# Designing a minibinder for a DUF6036 domain-containing protein

Target, a DUF6036 domain-containing protein from unclassified Chloroflexota: MDRDDLARVLGEVDRRLSASCDIAIVGGAAMILHFGARRATRDVDMLLLRGDTTELRQAIEAVAQRNDLPEDWMSDAAKGFADILPSDFYHRLTPLELPLQRLRVYALGCPEQTAMKIVALREQDLEDLELLLPQLSESDKRTLVAIMNHVSGFRMDWAQRIKYFLEEQGWPTE

Starting binder: MESKIEAIIKALIKVLKEGEKLGIPYEETKEELFKRLENAKSPEAYLEVLREFLEELREKRRQ

Here is the predicted structure of the unmutated complex.
């Protein structure tokens, strides 16, 4: 799904909702819809912020069947990111300018998106990192260091991999 | 001046992309990279290792 496909299928989900629903998107779909990536992705990774989980899931399944998409084309696979990001990530969510009525779509902030790409560090993440780096403000870079310090405390393999992304003298966490 | 985190990310990307240009499987370059970094004791040492590995890969590509 390229940008036009993503906008179309999100519009189909939107039209199947009866009540408002807020989601944050991450990964490839966020790169395409918000961060300027010019490519296609297979799925939409999201975090439900507000709304009826059952209604949203039913809408996603109906859109999958109508469009011959995999059943997991849109899922809450990003739920784990909410557990490991500093709680202030919510304040940097950026609404997308999509012509939707009930579904509100946000992207993670640039520092959060960058941090998640560093943690994964897959081959496909390299182009995304190159695209994200020039979009980081000076404040975003400080936020990114704080996020990396926070994330390093969750897994030993992450702590070893990312320890040198942190300031030598430590960072005061707010 | 460029922040340490930006410099590290840029250097990591350059090393990993250079391995791709040589046709080395991505995970092999990544594994070798982190092996070289395991004894780095500071951000400056980390950047030095990255710079050295990058130059080594670029020299191989010229041959």
């Amino acid at each position: 799904m390229d940008r036009d496909d993503l906008a179309r299928v999100l519009g189909e989900v939107d039209r199947r909702l009866s009540a408002s629903c807020d989601i944050a998107i991450v990964g490839g779909a966020a790169m395409i819809l918000h961060f300027g990536a010019r490519r296609a992705t297979r799925d939409v990774d999201m975090l439900l912020l507000r709304g009826d989980t059952t209604e949203l899931r039913q809408a996603i399944e109906a859109v999958a069947q109508r469009n011959d998409l995999p059943e997991d084309w849109m899922s809450d696979a990003a739920k784990g990111f909410a557990d490991i990001l500093p709680s202030d990530f919510y304040h940097r969510l950026t609404p997308l300018e999509l012509p939707l009525q009930r579904l509100r779509v946000y992207a993670l902030g640039c520092p959060e998106q960058t941090a998640m790409k560093i943690v994964a560090l897959r081959e496909q993440d390299l182009e995304d990192l190159e695209l994200l780096l020039p979009q980081l403000s000076e404040s975003d870079k400080r936020t990114l260091v704080a996020i990396m310090n926070h994330v390093s405390g969750f897994r030993m393999d992450w702590a070893q991999r990312i320890k040198y992304f942190l300031e030598e003298q430590g960072w005061p966490t707010e | 001046m460029e922040s340490k985190i930006e410099a590290i990310i840029k250097a990591l990307i350059k090393v990993l992309k250079e391995g791709e240009k040589l046709g080395i499987p991505y995970e092999e370059t990544k594994e070798e990279l982190f092996k070289r970094l395991e004894n780095a004791k500071s951000p400056e040492a980390y950047l030095e290792v990255l710079r050295e590995f990058l130059e080594e890969l670029r020299e191989k590509r010229r041959q």

All structures and binding effects here are computed, so treat them as plausible guesses rather than measurements.

## Variant 1

In the starting binder, the first parent sequence, Ile5 packs against target Leu144 and Val145, Lys30 hydrogen-bonds to target Leu121's backbone, and Lys41 and Tyr46 lie by target Tyr164. Would I5W + K30W + K41S + Y46F disrupt binding?

Result: Yes, predicted binding is severely disrupted, with no reliable pose. The tryptophans may be too bulky. The parent sequence stays, as it does until a variant beats it.

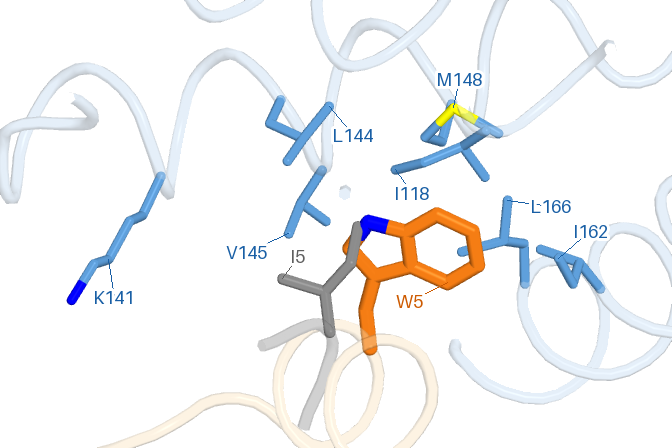
I5W near target Leu144 and Val145, with the old side chain gray, the new one orange and target residues blue. These views use one predicted model apiece and draw its polar contacts as dashes; only those that persist from model to model count as bonds in the text.

## Variant 2

Binder Ile8 contacts target Phe165, Leu16 contacts Leu121 and Leu126, and loop residues Ala40 and Lys41 graze Tyr164. Does I8V + L16V + A40L + K41R weaken binding?

Result: Yes, greatly, in the prediction. No convincing complex forms, perhaps because the shorter valines leave hydrophobic gaps.

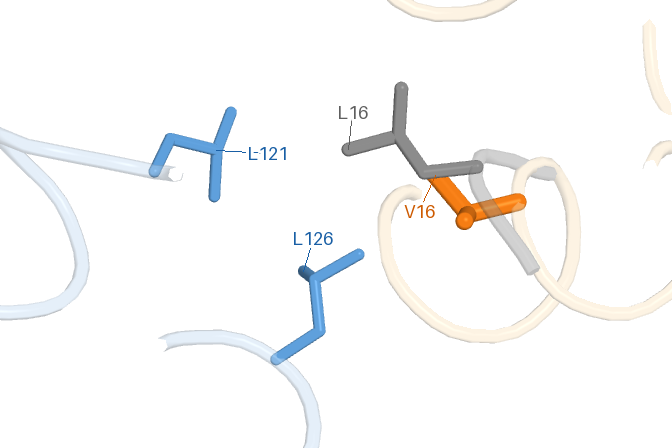
L16V beside target Leu121 and Leu126.

## Variant 3

Binder Phe34 rests on target Leu121 and Arg161, Lys41 and Tyr46 lie by Tyr164, and Glu44 brushes Glu168. If you tried F34L + K41W + E44N + Y46L, what would you anticipate?

Result: A predicted decline. The binder shifts: Leu34 meets target Trp158, Trp41 meets Tyr164, Leu46 meets Phe165, and Asn44 has no lasting partner. These contacts may not make up for position 34 leaving Leu121.

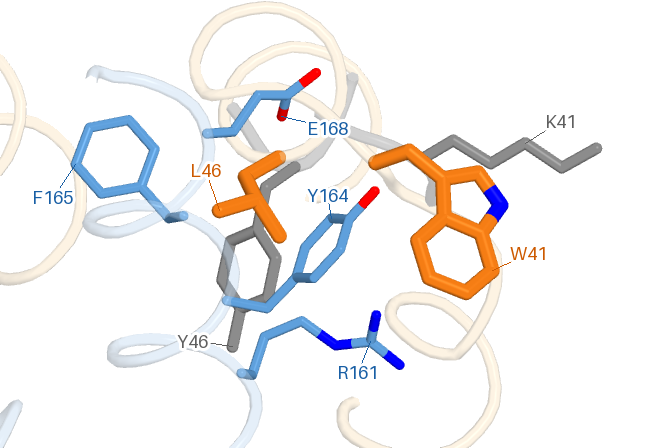
K41W and Y46L near target Tyr164 and Phe165.

## Variant 4

Binder Tyr26, on helix 2, hydrogen-bonds to the backbone of target Leu121 and Arg122 and packs against Arg122, Glu123 and Leu126. Lys41 grazes target Tyr164, while Pro43 and Glu44 lie by Glu168. Claim: Y26R + K41R + P43K + E44D binds about as well as the parent sequence. True or false?

Result: False; predicted binding is far worse, without a dependable pose. Flexible arginine probably cannot reproduce tyrosine's ring packing.

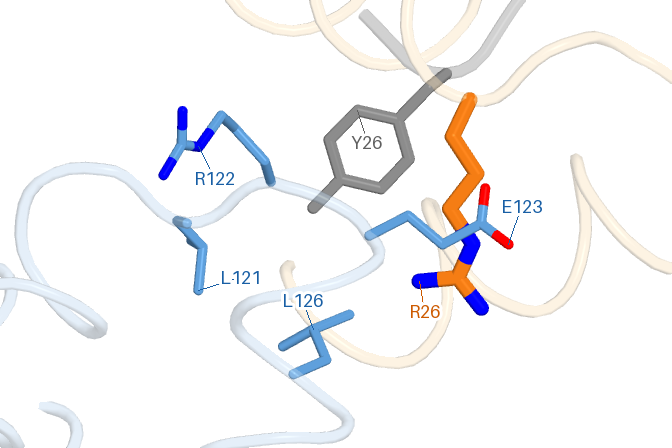
Y26R beside target Leu121, Arg122, Glu123 and Leu126.

## Variant 5

Binder Ile9 contacts target Ile118 and Leu133, Leu16 and Phe34 share Leu121, and Glu44 skims Glu168. Would I9T + L16W + F34Y + E44I disrupt binding?

Result: Yes, badly: the prediction finds no clear placement. Threonine brings a hydroxyl to a hydrophobic patch, and tryptophan may crowd the interface.

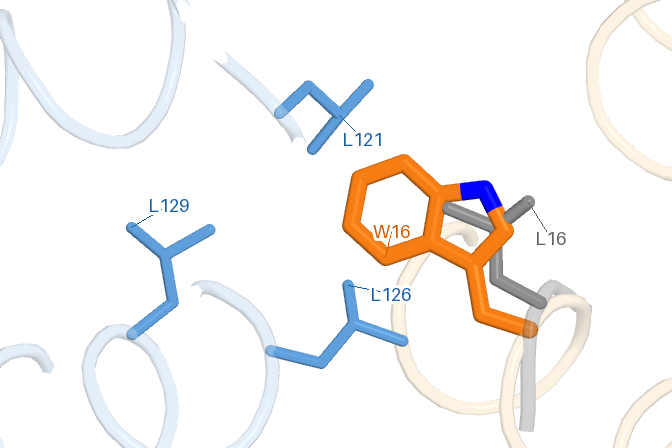
L16W, overlaid on the parent's pose, near target Leu121, Leu126 and Leu129.

## Variant 6

Binder Ile5 and Ile9 cover target Leu144, Val145, Ile118 and Leu133. Glu20 sits against like-charged target Glu123, and Tyr26 grips the Leu121–Arg122 loop. Does I5L + I9L + E20H + Y26M weaken binding?

Result: Yes, predicted binding falls steeply and the pose becomes uncertain. Methionine lacks tyrosine's ring and hydroxyl, which may outweigh any relief of repulsion.

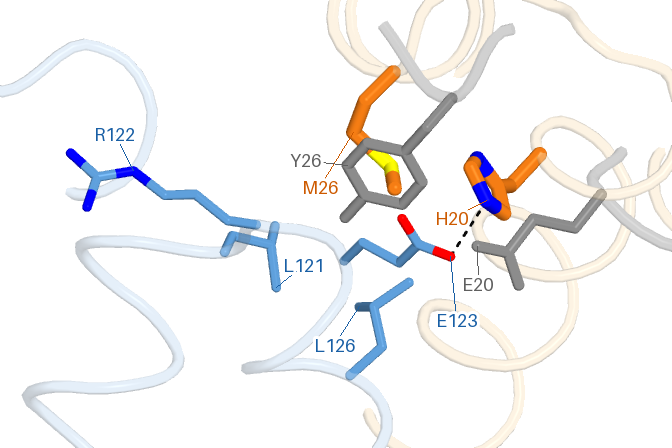
Y26M and E20H near target Arg122, Glu123 and Leu126.

## Variant 7

Binder Leu12 packs against target Phe165, Tyr26 holds the target loop, and Ala40 and Lys41 graze Tyr164. What would you anticipate from L12R + Y26Q + A40I + K41F?

Result: A large predicted decline, with no trustworthy pose. Arg12 may bury a charge, while Gln26 gives up the aromatic ring.

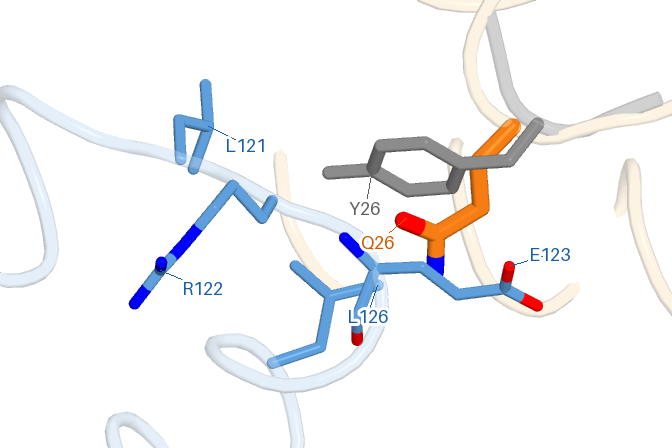
Y26Q, overlaid on the parent's pose, beside target Leu121 and Arg122.

## Variant 8

Binder Glu6 forms a salt bridge with target Lys141, Leu12 touches Phe165, and Glu20 and Tyr26 meet Glu123. Claim: E6R + L12K + E20R + Y26V leaves binding about the same. True or false?

Result: False; predicted binding is much poorer and docking unreliable. Arg20 could pair with target Glu123, but Arg6 may repel Lys141, and Leu12 and Tyr26 are both lost.

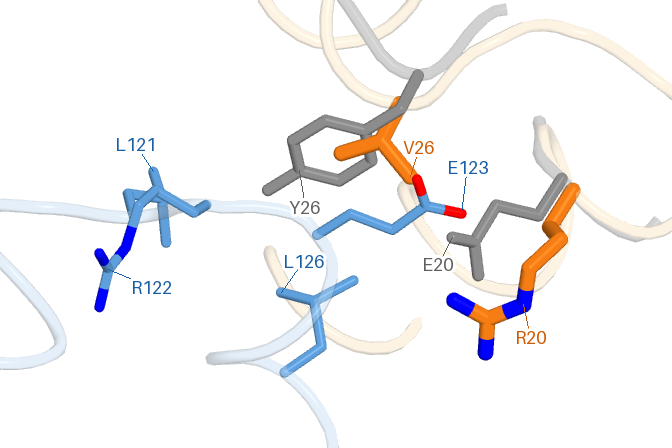
Y26V and E20R, overlaid on the parent's pose, near target Glu123 and Leu126.

## Variant 9

Binder Glu2 has no lasting target contact. Ile5 touches target Leu144 and Val145, Ile9 touches Ile118 and Leu133, and Tyr46 touches Tyr164. Would E2A + I5F + I9V + Y46Q disrupt binding?

Result: No, it enhances predicted binding, and this variant becomes the parent sequence. In a shifted pose, Phe5 adds target Ile118 and Met148 to its partners, Ala2 packs against Lys141 and Arg142, and Val9 keeps both contacts. Gln46 disengages, and binder Lys17 leaves target Leu126. Fuller hydrophobic packing plausibly helps, although no single edit can be credited.

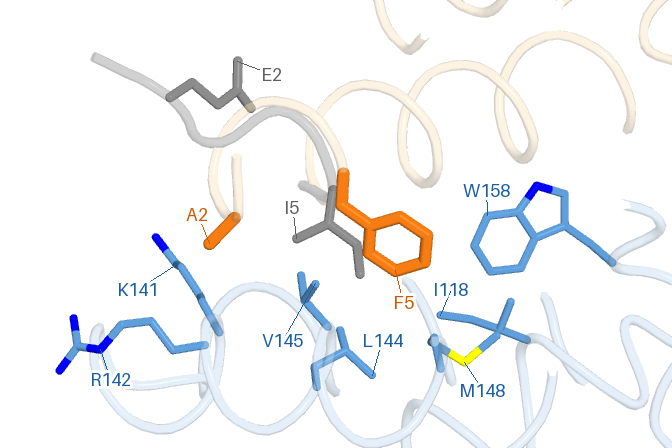
I5F and E2A near target Ile118, Lys141, Arg142, Leu144, Val145 and Met148.

## Variant 10

Binder Ala2 and Glu6 both contact target Lys141. Tyr26 holds the target loop, and Phe34 now touches Leu121 and Trp158. Does A2R + E6K + Y26Q + F34R weaken binding?

Result: Yes, sharply, and no credible complex is predicted. New positive charges face target Lys141 and two aromatic rings disappear; either could be responsible.

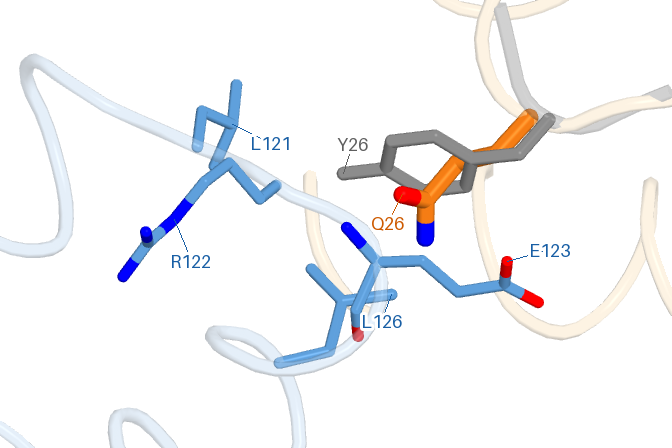
Y26Q, overlaid on the parent's pose, near target Leu121 and Leu126.

## Variant 11

Binder Phe5 fills the hydrophobic patch around target Met148, Glu6 pairs with Lys141, and Tyr26 and Lys30 hydrogen-bond to the target loop's backbone. What would you expect from F5A + E6D + Y26S + K30G?

Result: A major predicted decline, with no settled pose. Every side chain shrinks, probably removing packing and hydrogen bonds together.

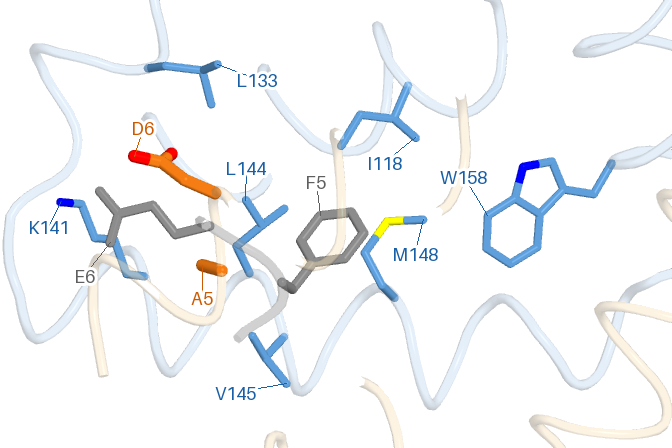
F5A and E6D near target Lys141, Leu144, Val145 and Met148.

## Variant 12

Binder Phe5 covers the target's Met148 patch, Lys10 brushes Leu133, and Tyr26 and Phe34 share Leu121. Claim: F5A + K10R + Y26W + F34L matches the parent sequence. True or false?

Result: False; it is predicted to bind far worse, and its placement is doubtful. Trp26 remains aromatic but may fit poorly, while Ala5 likely leaves a cavity.

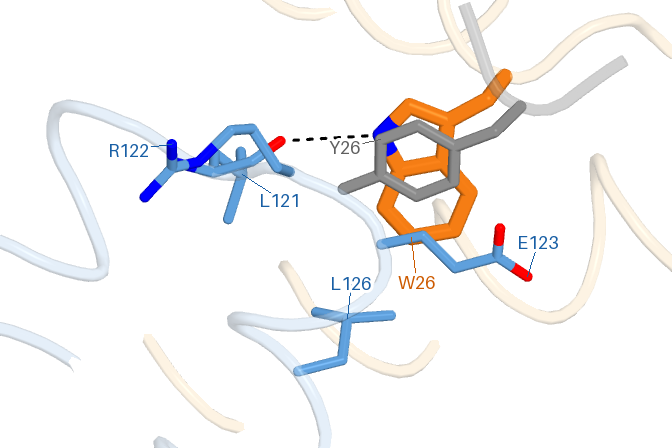
Y26W beside target Leu121, Arg122, Glu123 and Leu126.

## Variant 13

Binder Lys17 forms a salt bridge with target Glu130, Glu20 abuts Glu123, and Tyr26 and Lys30 bond to the target loop. Would K17H + E20R + Y26N + K30W disrupt binding?

Result: Yes, heavily; the modelled complex is unreliable. The salt bridge and the backbone hydrogen bonds are probably lost together.

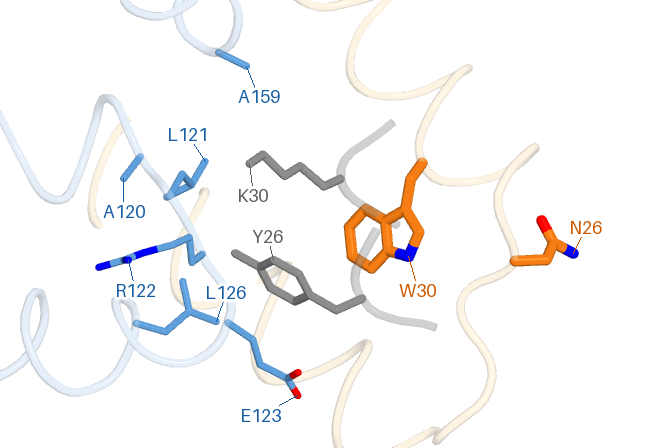
K30W and Y26N, overlaid on the parent's pose, near target Ala120, Leu121 and Arg122.

## Variant 14

Binder Phe5 contacts target Ile118, Leu144, Val145 and Met148. Ala11 has no regular partner, Glu20 meets target Glu123, and Tyr26 grips the loop. Does F5L + A11E + E20L + Y26I weaken binding?

Result: Yes, predicted binding drops. Leu5 misses target Ile118, Ile26 keeps only Leu126, and binder Phe34 leaves Leu121. Glu11 stays unengaged. Leu20 packs against target Glu123 without repulsion, which apparently cannot offset the losses.

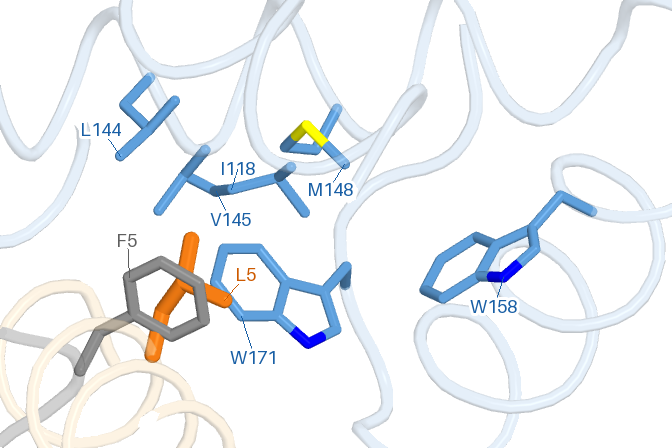
F5L near target Ile118, Leu144, Val145 and Met148.

## Variant 15

Binder Ile13 contacts target Leu129 and Glu130, Lys17 pairs with Glu130, Glu20 abuts Glu123, and Phe34 touches Leu121 and Trp158. If you tried I13L + K17N + E20D + F34V, what would you anticipate?

Result: A steep predicted decline, with no convincing pose. Asn17 cannot form the salt bridge, Asp20 keeps the unfavorable charge, and Val34 may fall short of the target.

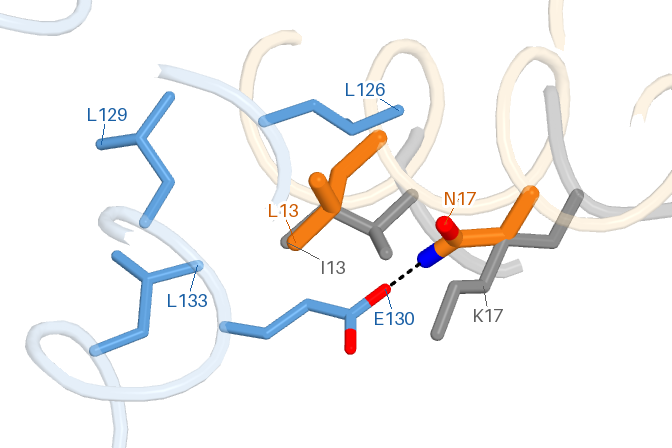
I13L and K17N near target Leu129 and Glu130.

## Variant 16

Binder Ser3 has no lasting target contact, Glu6 pairs with target Lys141, Ile13 touches Leu129 and Glu130, and Glu20 abuts Glu123. Claim: S3E + E6V + I13V + E20I binds about as well as the parent sequence. True or false?

Result: False; it is predicted to bind better, and all its edits are kept. Val13 and Lys17 gain target Leu126, and Ile20 packs against Glu123 without a charge clash. Val6 and Glu3 rest on target Lys141, though Glu3 sits near like-charged Glu138. Better packing and charge relief at position 20 may together outweigh the lost salt bridge.

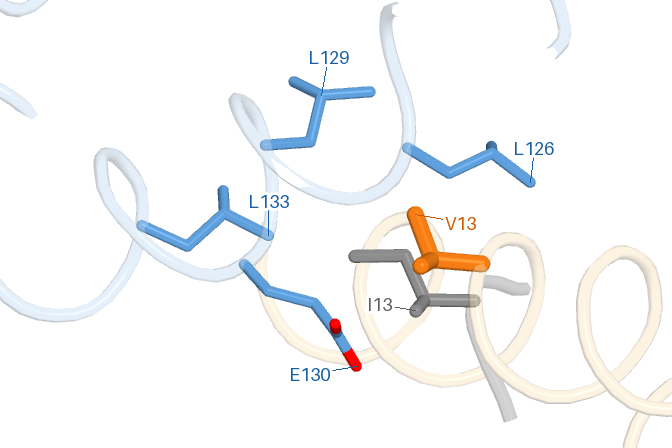
I13V near target Leu126, Leu129, Glu130 and Leu133.

## What this target wants

The best design is variant 16, combining E2A + S3E + I5F + E6V + I9V + I13V + E20I + Y46Q. Its interface is confidently modelled, and its predicted binding is far better than the starting binder's.

Final binder: MAEKFVAIVKALVKVLKEGIKLGIPYEETKEELFKRLENAKSPEAQLEVLREFLEELREKRRQ

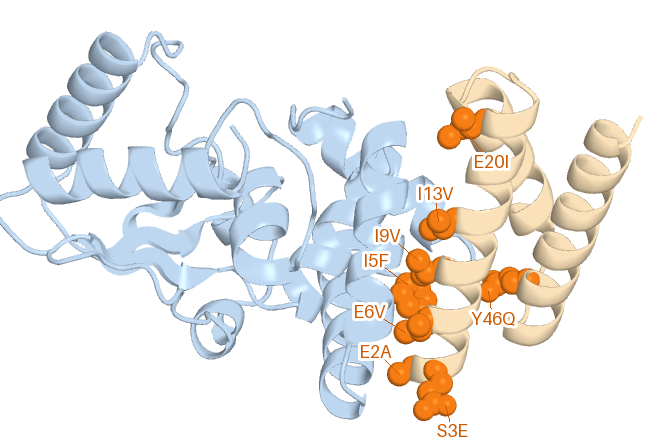
The final complex, with the target pale blue, the binder pale orange and side chains that differ from the start as orange spheres.

Edits always came in groups, so individual preferences are inferences. On binder helix 1, the predictions favor a fitted hydrophobic stripe: phenylalanine at 5 for target Ile118, Leu144, Val145 and Met148, compact valines at 9 and 13, and leucines at 12 and 16 against target Leu121. They also favor Lys17, which finally pairs with target Glu127 and Glu130, and a nonpolar residue at 20 beside target Glu123.

On helix 2, they favor keeping Tyr26 and Lys30 for hydrogen bonds to the target loop's backbone, and Phe34 for packing on target Leu121. Every variant replacing any of these fares worse. Binder Tyr46 and the Glu6 salt bridge appear dispensable.

The predictions argue against positive charges facing target Lys141, charged or polar residues in the hydrophobic stripe, and either tryptophan or very small side chains at the main packing positions.